Tuning a nanobody against TonB

The target is the energy transducer TonB from Erythrobacteraceae, or possibly just one domain of it.

Target sequence: MPLEQAQWARRIIENYPSRALRQEQEGRVQFTVTVGTNGRVNACRITKSSGFPILDDAACRGMERYARFEPALDRSGNPVEGSWSTAVVYAIN

The binder is a nanobody of 118 residues.

Starting sequence: QVQLVEYGGGSVQAGGYLRLSCVASGSISSIIGMGWYRQAPGKERELVASIVFGRLEFYADSVKGRFTISRDNAKNTVYLQMNSLKPEDTAVYYCAAQEEGAPPKTYWGQGTQVTVSS

Predicted complex (target, then binder):
């Protein structure tokens, strides 16, 4: 399914940490996720911090909680671990 | 009905850069995500990068750190900045857009050729 991420991305984007929102913290979190054979995120590594740990944590926890991917396949069609480079923008407006 | 038109393809030497754009028109109010796919001769079409709700970005491993997807303030145009281009990036690049719905609907552009020579 093309653009399948749209099916679950709303839950991550709408889950702006309330403390960060009250303190007007904004930023772009860059990170890499490892996607297991069941299509779930099993590891999340920050590659460029937003400058705010609350936002960095929210991005990774949101991916672990809500993201669902089609797993990567090997040449024989069997599911294998894969990785994706991801970024989330937290902005107030 | 949504129409997508790609711009910015062309030929460049390895190490160079290109910027693709995709302009969406028509009934676009329910478009929730856009992205770029590519297809090289003899290969399957593959996701290069996508942006959902203007805020969540995804990149294939083969392009991470080199390509950046972004959206214009006007929200009708999505860009792919391609830096440090390699001959392996040679492909037809297609814009895709997803309309929210049950079932969701995907629209495709006609594609633009990118050729990277060594």
């Amino acid at each position: 399914m093309p653009l399948e991420q749209a099916q679950w991305a709303r839950r991550i984007i709408e889950n702006y940490p309330s403390r960060a929102l009250r303190q007007e913290q904004e930023g772009r979190v860059q990170f890499t996720v490892t996607v297991g054979t069941n299509g779930r995120v099993n590891a999340c590594r920050i590659t460029k911090s937003s400058g705010f740990p609350i936002l960095d944590d929210a991005a990774c926890r949101g991916m672990e909680r809500y993201a669902r991917f089609e797993p990567a396949l090997d040449r024989s069609g069997n599911p294998v671990e894969g990785s994706w480079s991801t970024a989330v923008v937290y902005a107030i407006n | 009905q949504v129409q997508l038109v790609e711009y910015g393809g062309g030929s460049v030497q390895a190490g160079g850069y290109l910027r693709l754009s995709c302009v969406a028109s028509g009934s676009i109010s329910s478009i929730i995500g856009m992205g770029w796919y590519r297809q090289a001769p003899g290969k399957e079409r593959e996701l290069v990068a996508s942006i959902v709700f203007g805020r969540l970005e995804f990149y294939a491993d083969s392009v991470k750190g080199r390509f950046t997807i972004s959206r214009d303030n006007a929200k009708n145009t999505v860009y792919l900045q391609m830096n440090s281009l390699k001959p392996e990036d040679t492909a037809v690049y297609y814009c895709a857009a997803q309309e929210e719905g049950a079932p969701p609907k995907t629209y495709w552009g006609q594609g633009t050729q990118v050729t990277v020579s060594s």

The site spans the target's N-terminal tail (M1 to L3), the helix that follows (E4 to I13) and a strand from S83 to V89, plus neighbors such as R28, M63 and F69. Numbering is sequential along each chain, with no antibody scheme applied.

Nothing here is measured in a lab: the structures are computed, and each effect is called from how favorable the modelled interface looks. Every variant is made from the best design so far, the incumbent, and compared with it. Substitutions are always in the binder.

1. S50Y, in CDR2, is predicted to be very harmful. The small serine only grazes target L3 and Q5, and with tyrosine the complex cannot be modelled reliably. A large ring probably has no room here, so the starting design remains the incumbent.

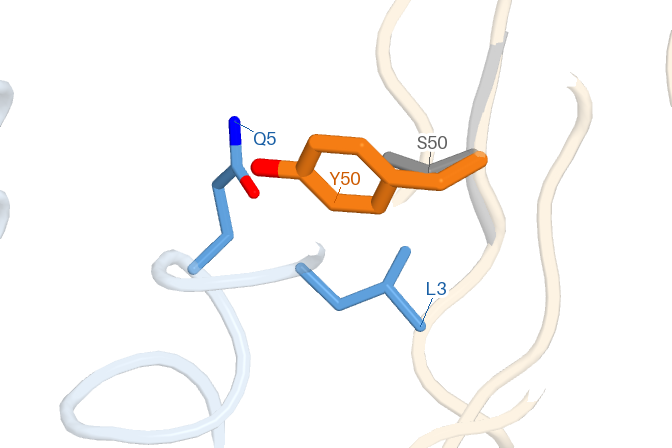
S50Y laid onto the earlier pose near target L3 and Q5, with the old side chain gray, the new one orange and target residues blue. Throughout, dashed lines are the polar contacts of just the one model drawn; the text follows the consensus of the predictions, so the two can differ.

2. V52M, also in CDR2, is expected to make no real difference. Methionine keeps valine's contacts with target A6 and A9 and trades Q5 for L3, while binder Y37 and T106 lose touch with the target's tail. Either hydrophobic side chain seems to suit this face of the helix, and the incumbent stays.

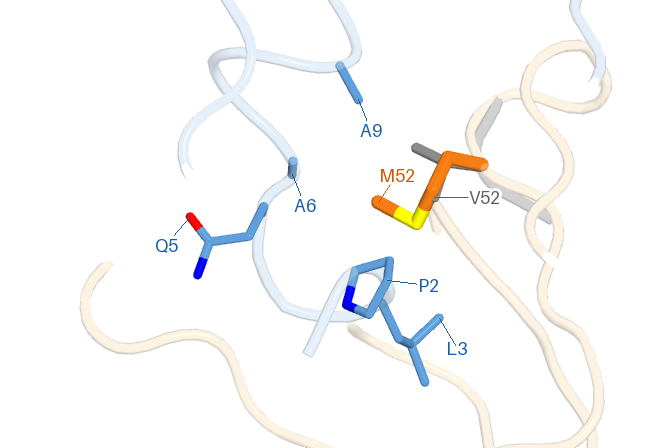
V52M beside target L3, Q5, A6 and A9.

3. With F53R in CDR2, the nanobody is predicted to bind more weakly. Phenylalanine lies across target A9, R10 and I13, whereas arginine reaches only R10. Giving up nonpolar contact while bringing two positive charges together is a likely reason, and the substitution is dropped.

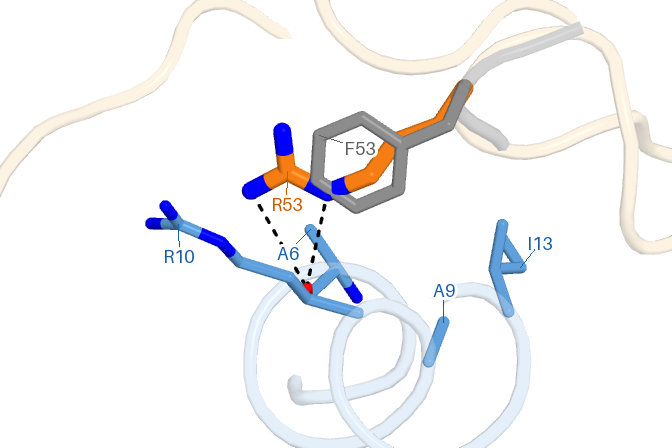
F53R next to target A9, R10 and I13.

4. Y59M in CDR2 and E100P in CDR3 are together expected to hurt. Methionine preserves tyrosine's contact and backbone hydrogen bond with target S85, but proline gives up the salt bridge to target R10, and contacts with the tail shift. The missing bridge is the more obvious suspect, though the pairing leaves that unproven. Neither is kept.

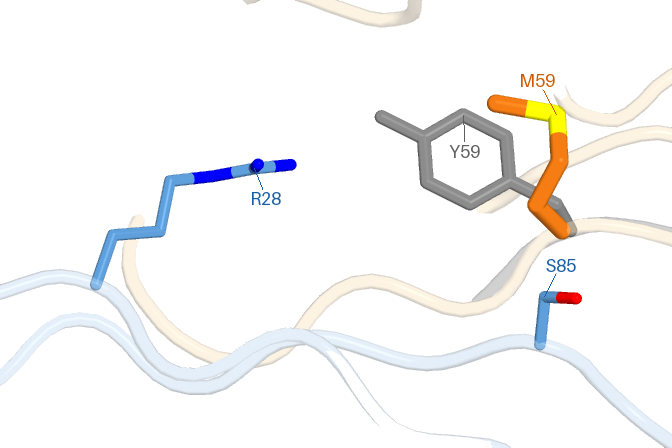
Y59M with target R28 and S85.

5. The CDR2 pair R55S and L56V is predicted to be harmless, but brings no gain. Serine loses arginine's contacts with target I13 and A91 yet keeps the backbone hydrogen bond to V89. Valine touches target A9 and V88 just as leucine does. The arginine side chain appears dispensable in this combination, and the incumbent is unchanged.

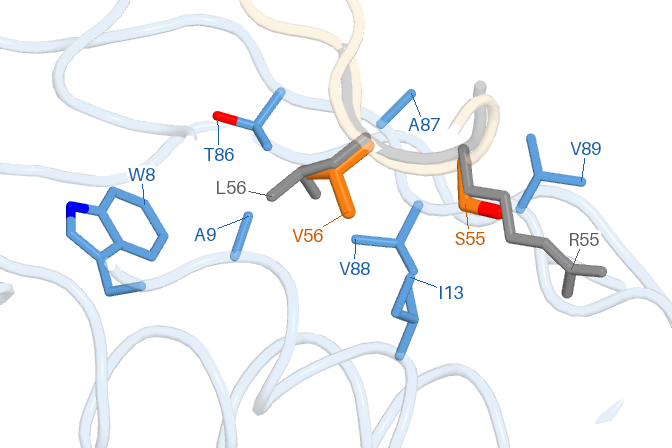
R55S and L56V near target A9, I13, V88 and V89.

6. Q98E, in CDR3, is expected to hurt badly. Glutamine rests against target L3 and hydrogen bonds to Q7 and the backbone of P2, while the glutamate variant has no trustworthy placement. Glutamate is nearly the same shape, so the cause is probably chemical: it cannot donate a hydrogen bond, and it adds negative charge near target E4. Glutamine stays.

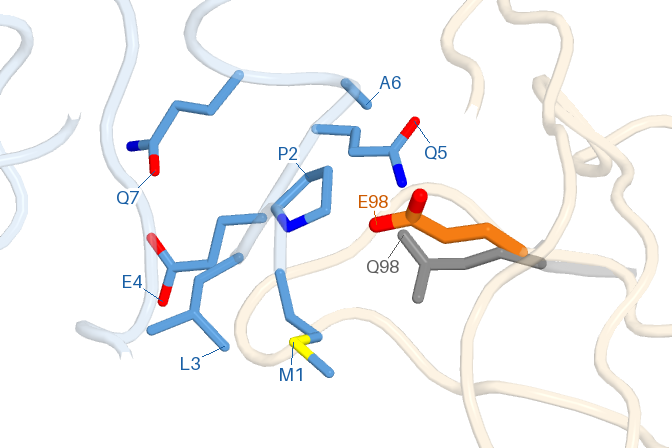
Q98E among target P2, L3, E4 and Q7.

7. The R55W variant is predicted to bind more weakly. Tryptophan keeps the backbone bond to target V89 and spreads over A9, I13, V88 and V89, but it loses A91, and binder Y37, T106 and W108 all lose contact with target P2. The bulky ring may gain local contact at the expense of the fit elsewhere. It is not carried forward.

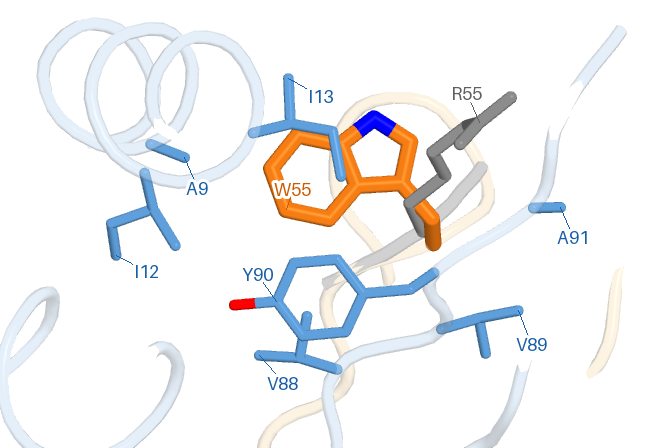
R55W with target A9, I13, V88, V89 and A91.

8. Combining M34L in CDR1 with R55N is predicted to be very harmful. Position 34 hardly reaches target L3 in either form. Asparagine loses target A91 but still touches I13 and hydrogen bonds to V89. Since serine at 55 also loses A91 with no predicted cost, these contacts do not explain the drop. Both substitutions are discarded.

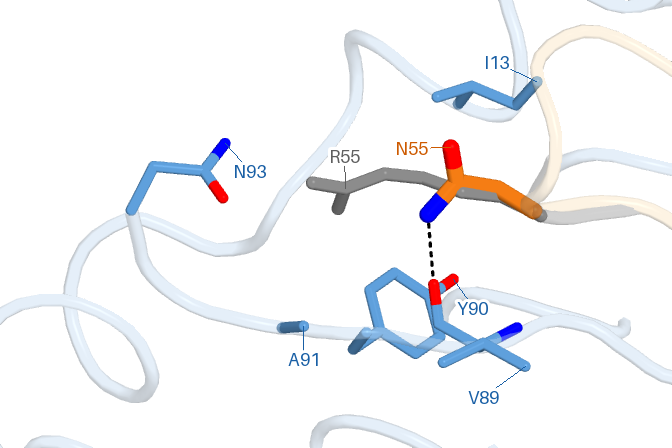
R55N near target I13, V89 and A91.

9. G33S in CDR1 and Y59P are expected to hurt severely as a pair. G33 only brushes target L3, Y59 pairs its backbone with target S85, and the variant yields no dependable complex. Proline lacks a backbone NH and fits poorly in strands, so it may break that pairing, although the serine could also contribute. The incumbent stands.

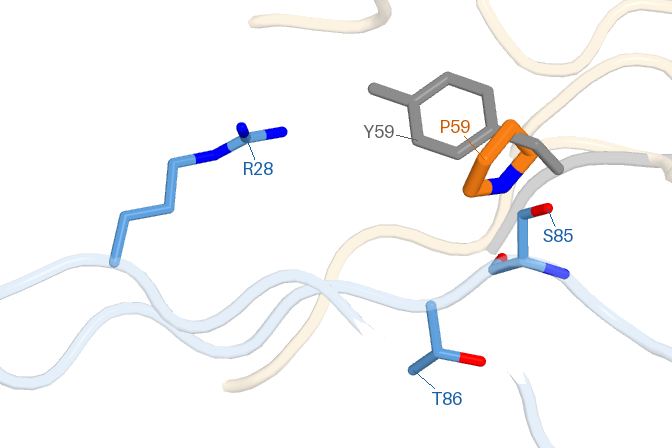
Y59P laid onto the earlier pose beside target S85 and T86.

10. With R55Y and the CDR3 substitution A96M, the nanobody is predicted to bind much more weakly. Tyrosine keeps the V89 backbone bond and the I13 contact on the target, but swaps A91 for R10. Methionine reaches target M1 and P2, where alanine just skims L3. The whole binder shifts, and its Y37 loses hold of the tail, so the added bulk may be displacing it. Neither is retained.

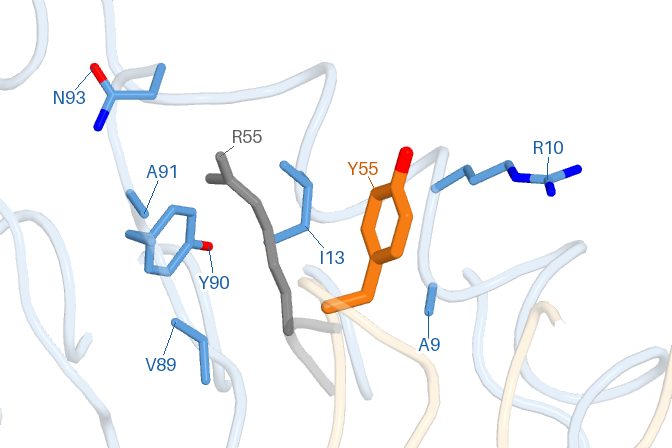
R55Y with target R10, I13, V89 and A91.

11. Q98R and E100D together are predicted to bind more tightly. Arginine gives up glutamine's hydrogen bonds in this model but lies against target L3 and E4, where a positive charge plausibly suits the nearby acid. The shorter aspartate keeps the salt bridge to target R10 and adds a hydrogen bond to Q7. The credit cannot be divided, and the pair becomes the new incumbent.

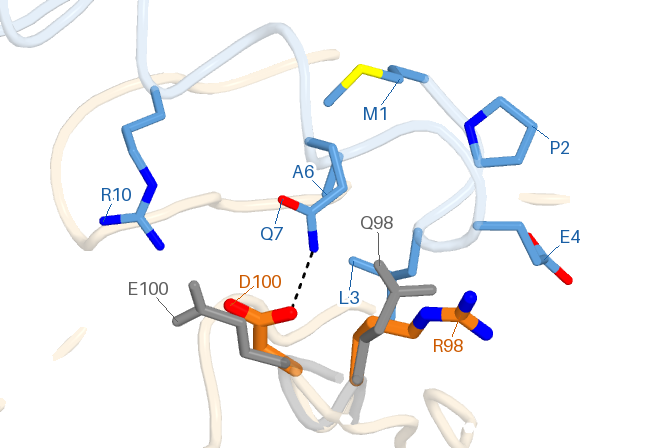
Q98R and E100D with target L3, E4, Q7 and R10.

12. Adding G33A and the CDR2 substitution F58L is expected to help. Alanine's methyl group makes real contact with target L3, which glycine scarcely reaches. Leucine keeps target F69 and W84 and gains Q5, while letting go of M1, W8, M63 and T86. Binder S50 now hydrogen bonds to target Q5, and binder Y37 returns to P2. The nanobody may simply seat better, though neither substitution is tested alone. Both join the incumbent.

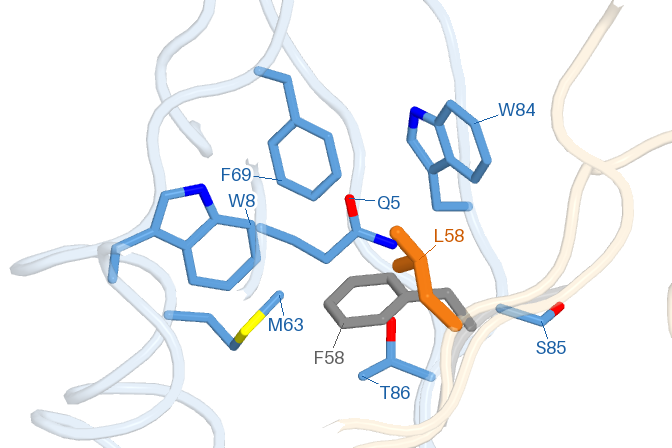
F58L among target Q5, W8, M63, F69 and W84.

13. L58W with T106Q in CDR3 is predicted to be very harmful. Tryptophan drops target Q5 and regains the broad patch that phenylalanine covered, including W8 and M63. Glutamine touches target L3 in place of P2, and binder Y37 loses its contacts and hydrogen bond with the tail. Either substitution could be responsible, but wider contact at 58 is no guarantee of a better prediction. The incumbent keeps L58 and T106.

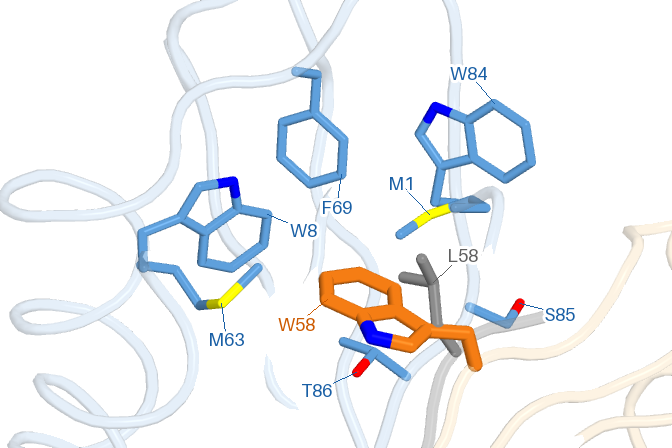
L58W with target W8, M63, F69, W84 and T86.

14. The L56F variant is predicted to bind more tightly. Leucine in the incumbent touches target A9, I12, I13, T86 and V88. Phenylalanine gives up T86, keeps the rest and reaches W8 and M63. The ring appears to fill the hydrophobic groove between helix and strand more completely. As a lone substitution it earns the credit, and it is carried forward.

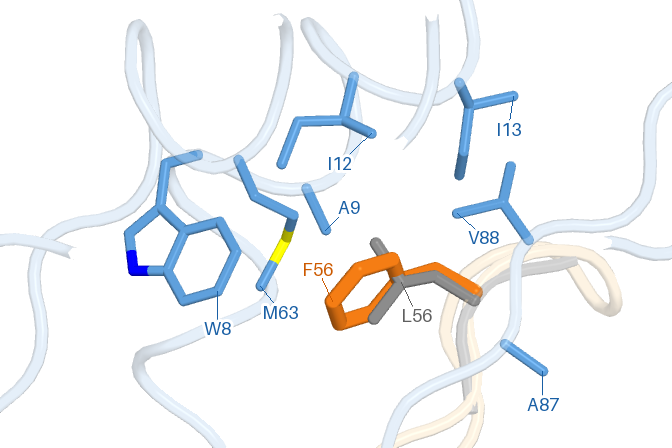
L56F among target W8, A9, I12, I13, M63 and V88.

15. R55M and E57S, both in CDR2, are expected to hurt greatly. In the incumbent, R55 touches target I13, V89 and A91 and hydrogen bonds to N93, while E57 forms a salt bridge with target R28. The variant cannot be placed with confidence. Removing both charged side chains may loosen the hold along the strand, and the pair is dropped.

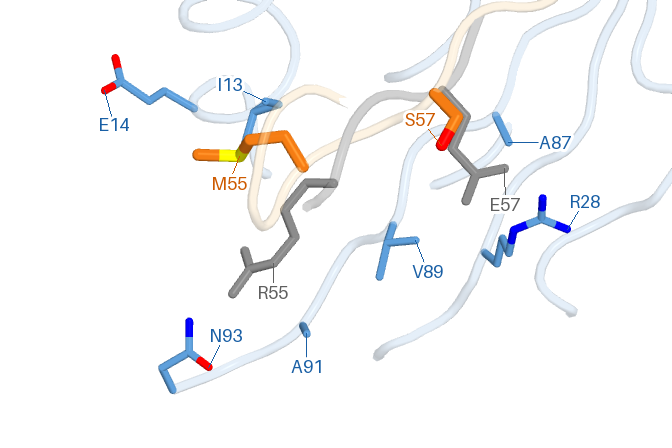
R55M and E57S laid onto the earlier pose near target R28, A87, V89 and N93.

16. Pairing S50E with R55M is predicted to be very harmful. Serine's hydrogen bond to target Q5 and arginine's to N93 are both at stake, and no reliable complex emerges. Glutamate may crowd position 50 as tyrosine seems to, but R55M is shared with the previous variant and is also suspect. The incumbent holds.

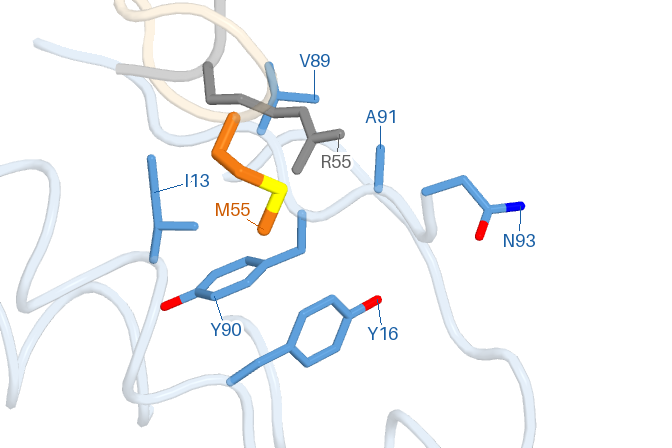
R55M near target I13, V89, A91 and N93.

17. F53L is predicted to leave binding about the same. Leucine covers target R10 and I13 just as phenylalanine does in the incumbent, and binder V52 picks up target Q5. Set beside F53R, this suggests that the position needs a nonpolar side chain, but not necessarily a ring. With no gain, F53 stays.

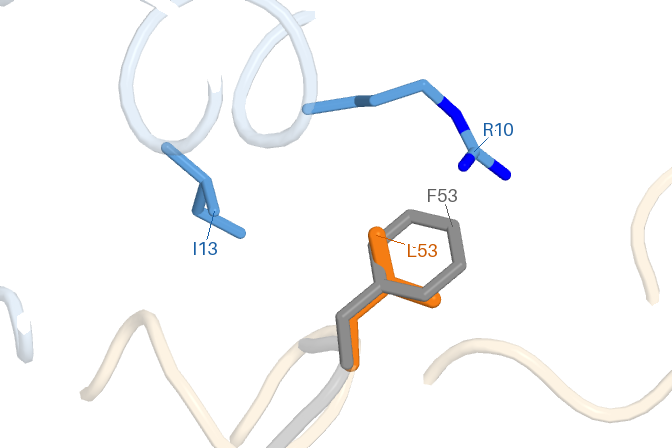
F53L against target R10 and I13.

18. With I32V in CDR1 and E57D, the nanobody is predicted to bind more weakly. Valine nearly loses isoleucine's contact with target A6. Aspartate keeps the R28 salt bridge and A87 backbone bond on the target and adds hydrogen bonds along the strand, yet binder F56 loses target I12 and binder Y59 loses its close contact with S85. Those nonpolar losses may outweigh the new bonds. Neither is adopted.

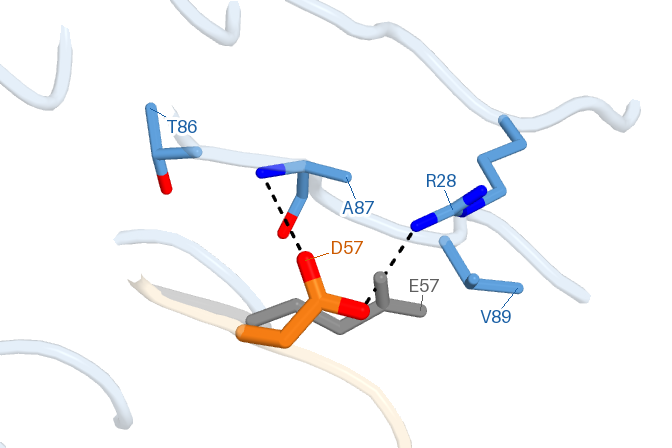
E57D with target R28, T86 and A87.

19. F56L together with R98F is expected to hurt badly. Leucine retreats to target A9 and V88, undoing the earlier gain in the groove. Phenylalanine at 98 makes no lasting contact, where the incumbent's arginine touches target L3 and hydrogen bonds to the backbone of P2. Binder Y37 loses P2 and L3 as well. Both substitutions probably contribute, and the incumbent stays.

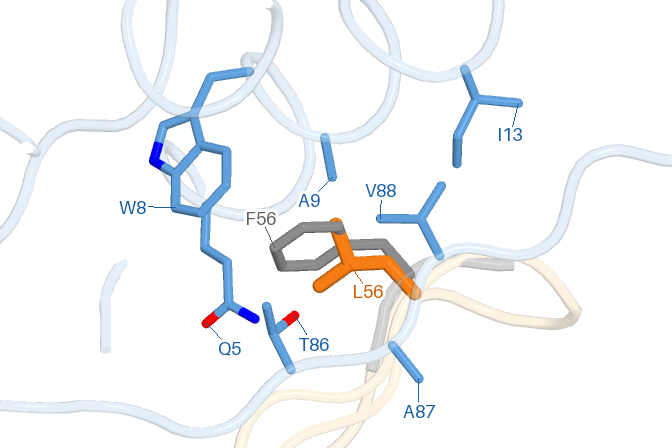
F56L with target W8, A9, I13 and V88.

The overall best design is variant 14, which carries G33A, L56F, F58L, Q98R and E100D. It is predicted to bind much more tightly than the start, and its interface is modelled with confidence.

Final sequence: QVQLVEYGGGSVQAGGYLRLSCVASGSISSIIAMGWYRQAPGKERELVASIVFGRFELYADSVKGRFTISRDNAKNTVYLQMNSLKPEDTAVYYCAAREDGAPPKTYWGQGTQVTVSS

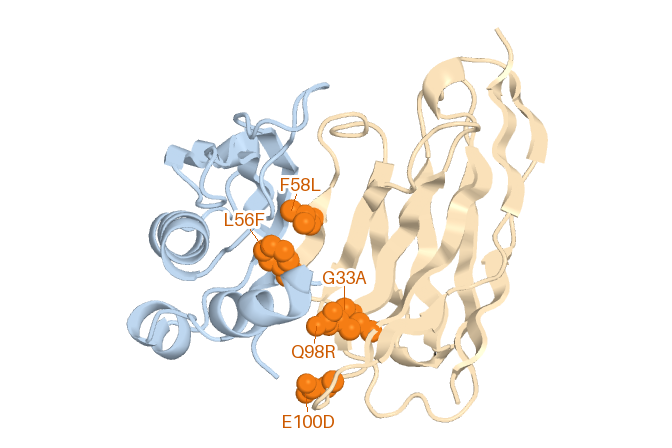
The final complex, with the target pale blue, the binder pale orange and the side chains that differ from the start as orange spheres.

What does this target want from a binder? The predictions favor a CDR2 that runs alongside the target's strand, with binder 55, 57 and 59 pairing backbones with target V89, A87 and S85. They favor phenylalanine at 56 to fill the groove beside that strand, and nonpolar side chains at 52 and 53 against the helix. Leucine at 58, near target F69 and W84, is favored in company with alanine at 33.

Around the target's tail, the best model uses binder A33, Y37, A96, T106 and W108 to cradle P2 and L3, with a small serine at 50 bonding to target Q5. For charge, the predictions favor arginine at 98 combined with aspartate at 100, which faces target R10, and they retain glutamate at 57 opposite target R28. Arginine is the safest choice at 55, although serine is tolerated in one pairing.

The predictions argue most directly against tyrosine at 50, arginine at 53, tryptophan at 55 and glutamate at 98. Paired variants also counsel caution with proline at 59 or 100, bulk at 58 or 96, and phenylalanine at 98. Overall, they favor side chains that fill the groove and complement the target's charges without disturbing the fit elsewhere.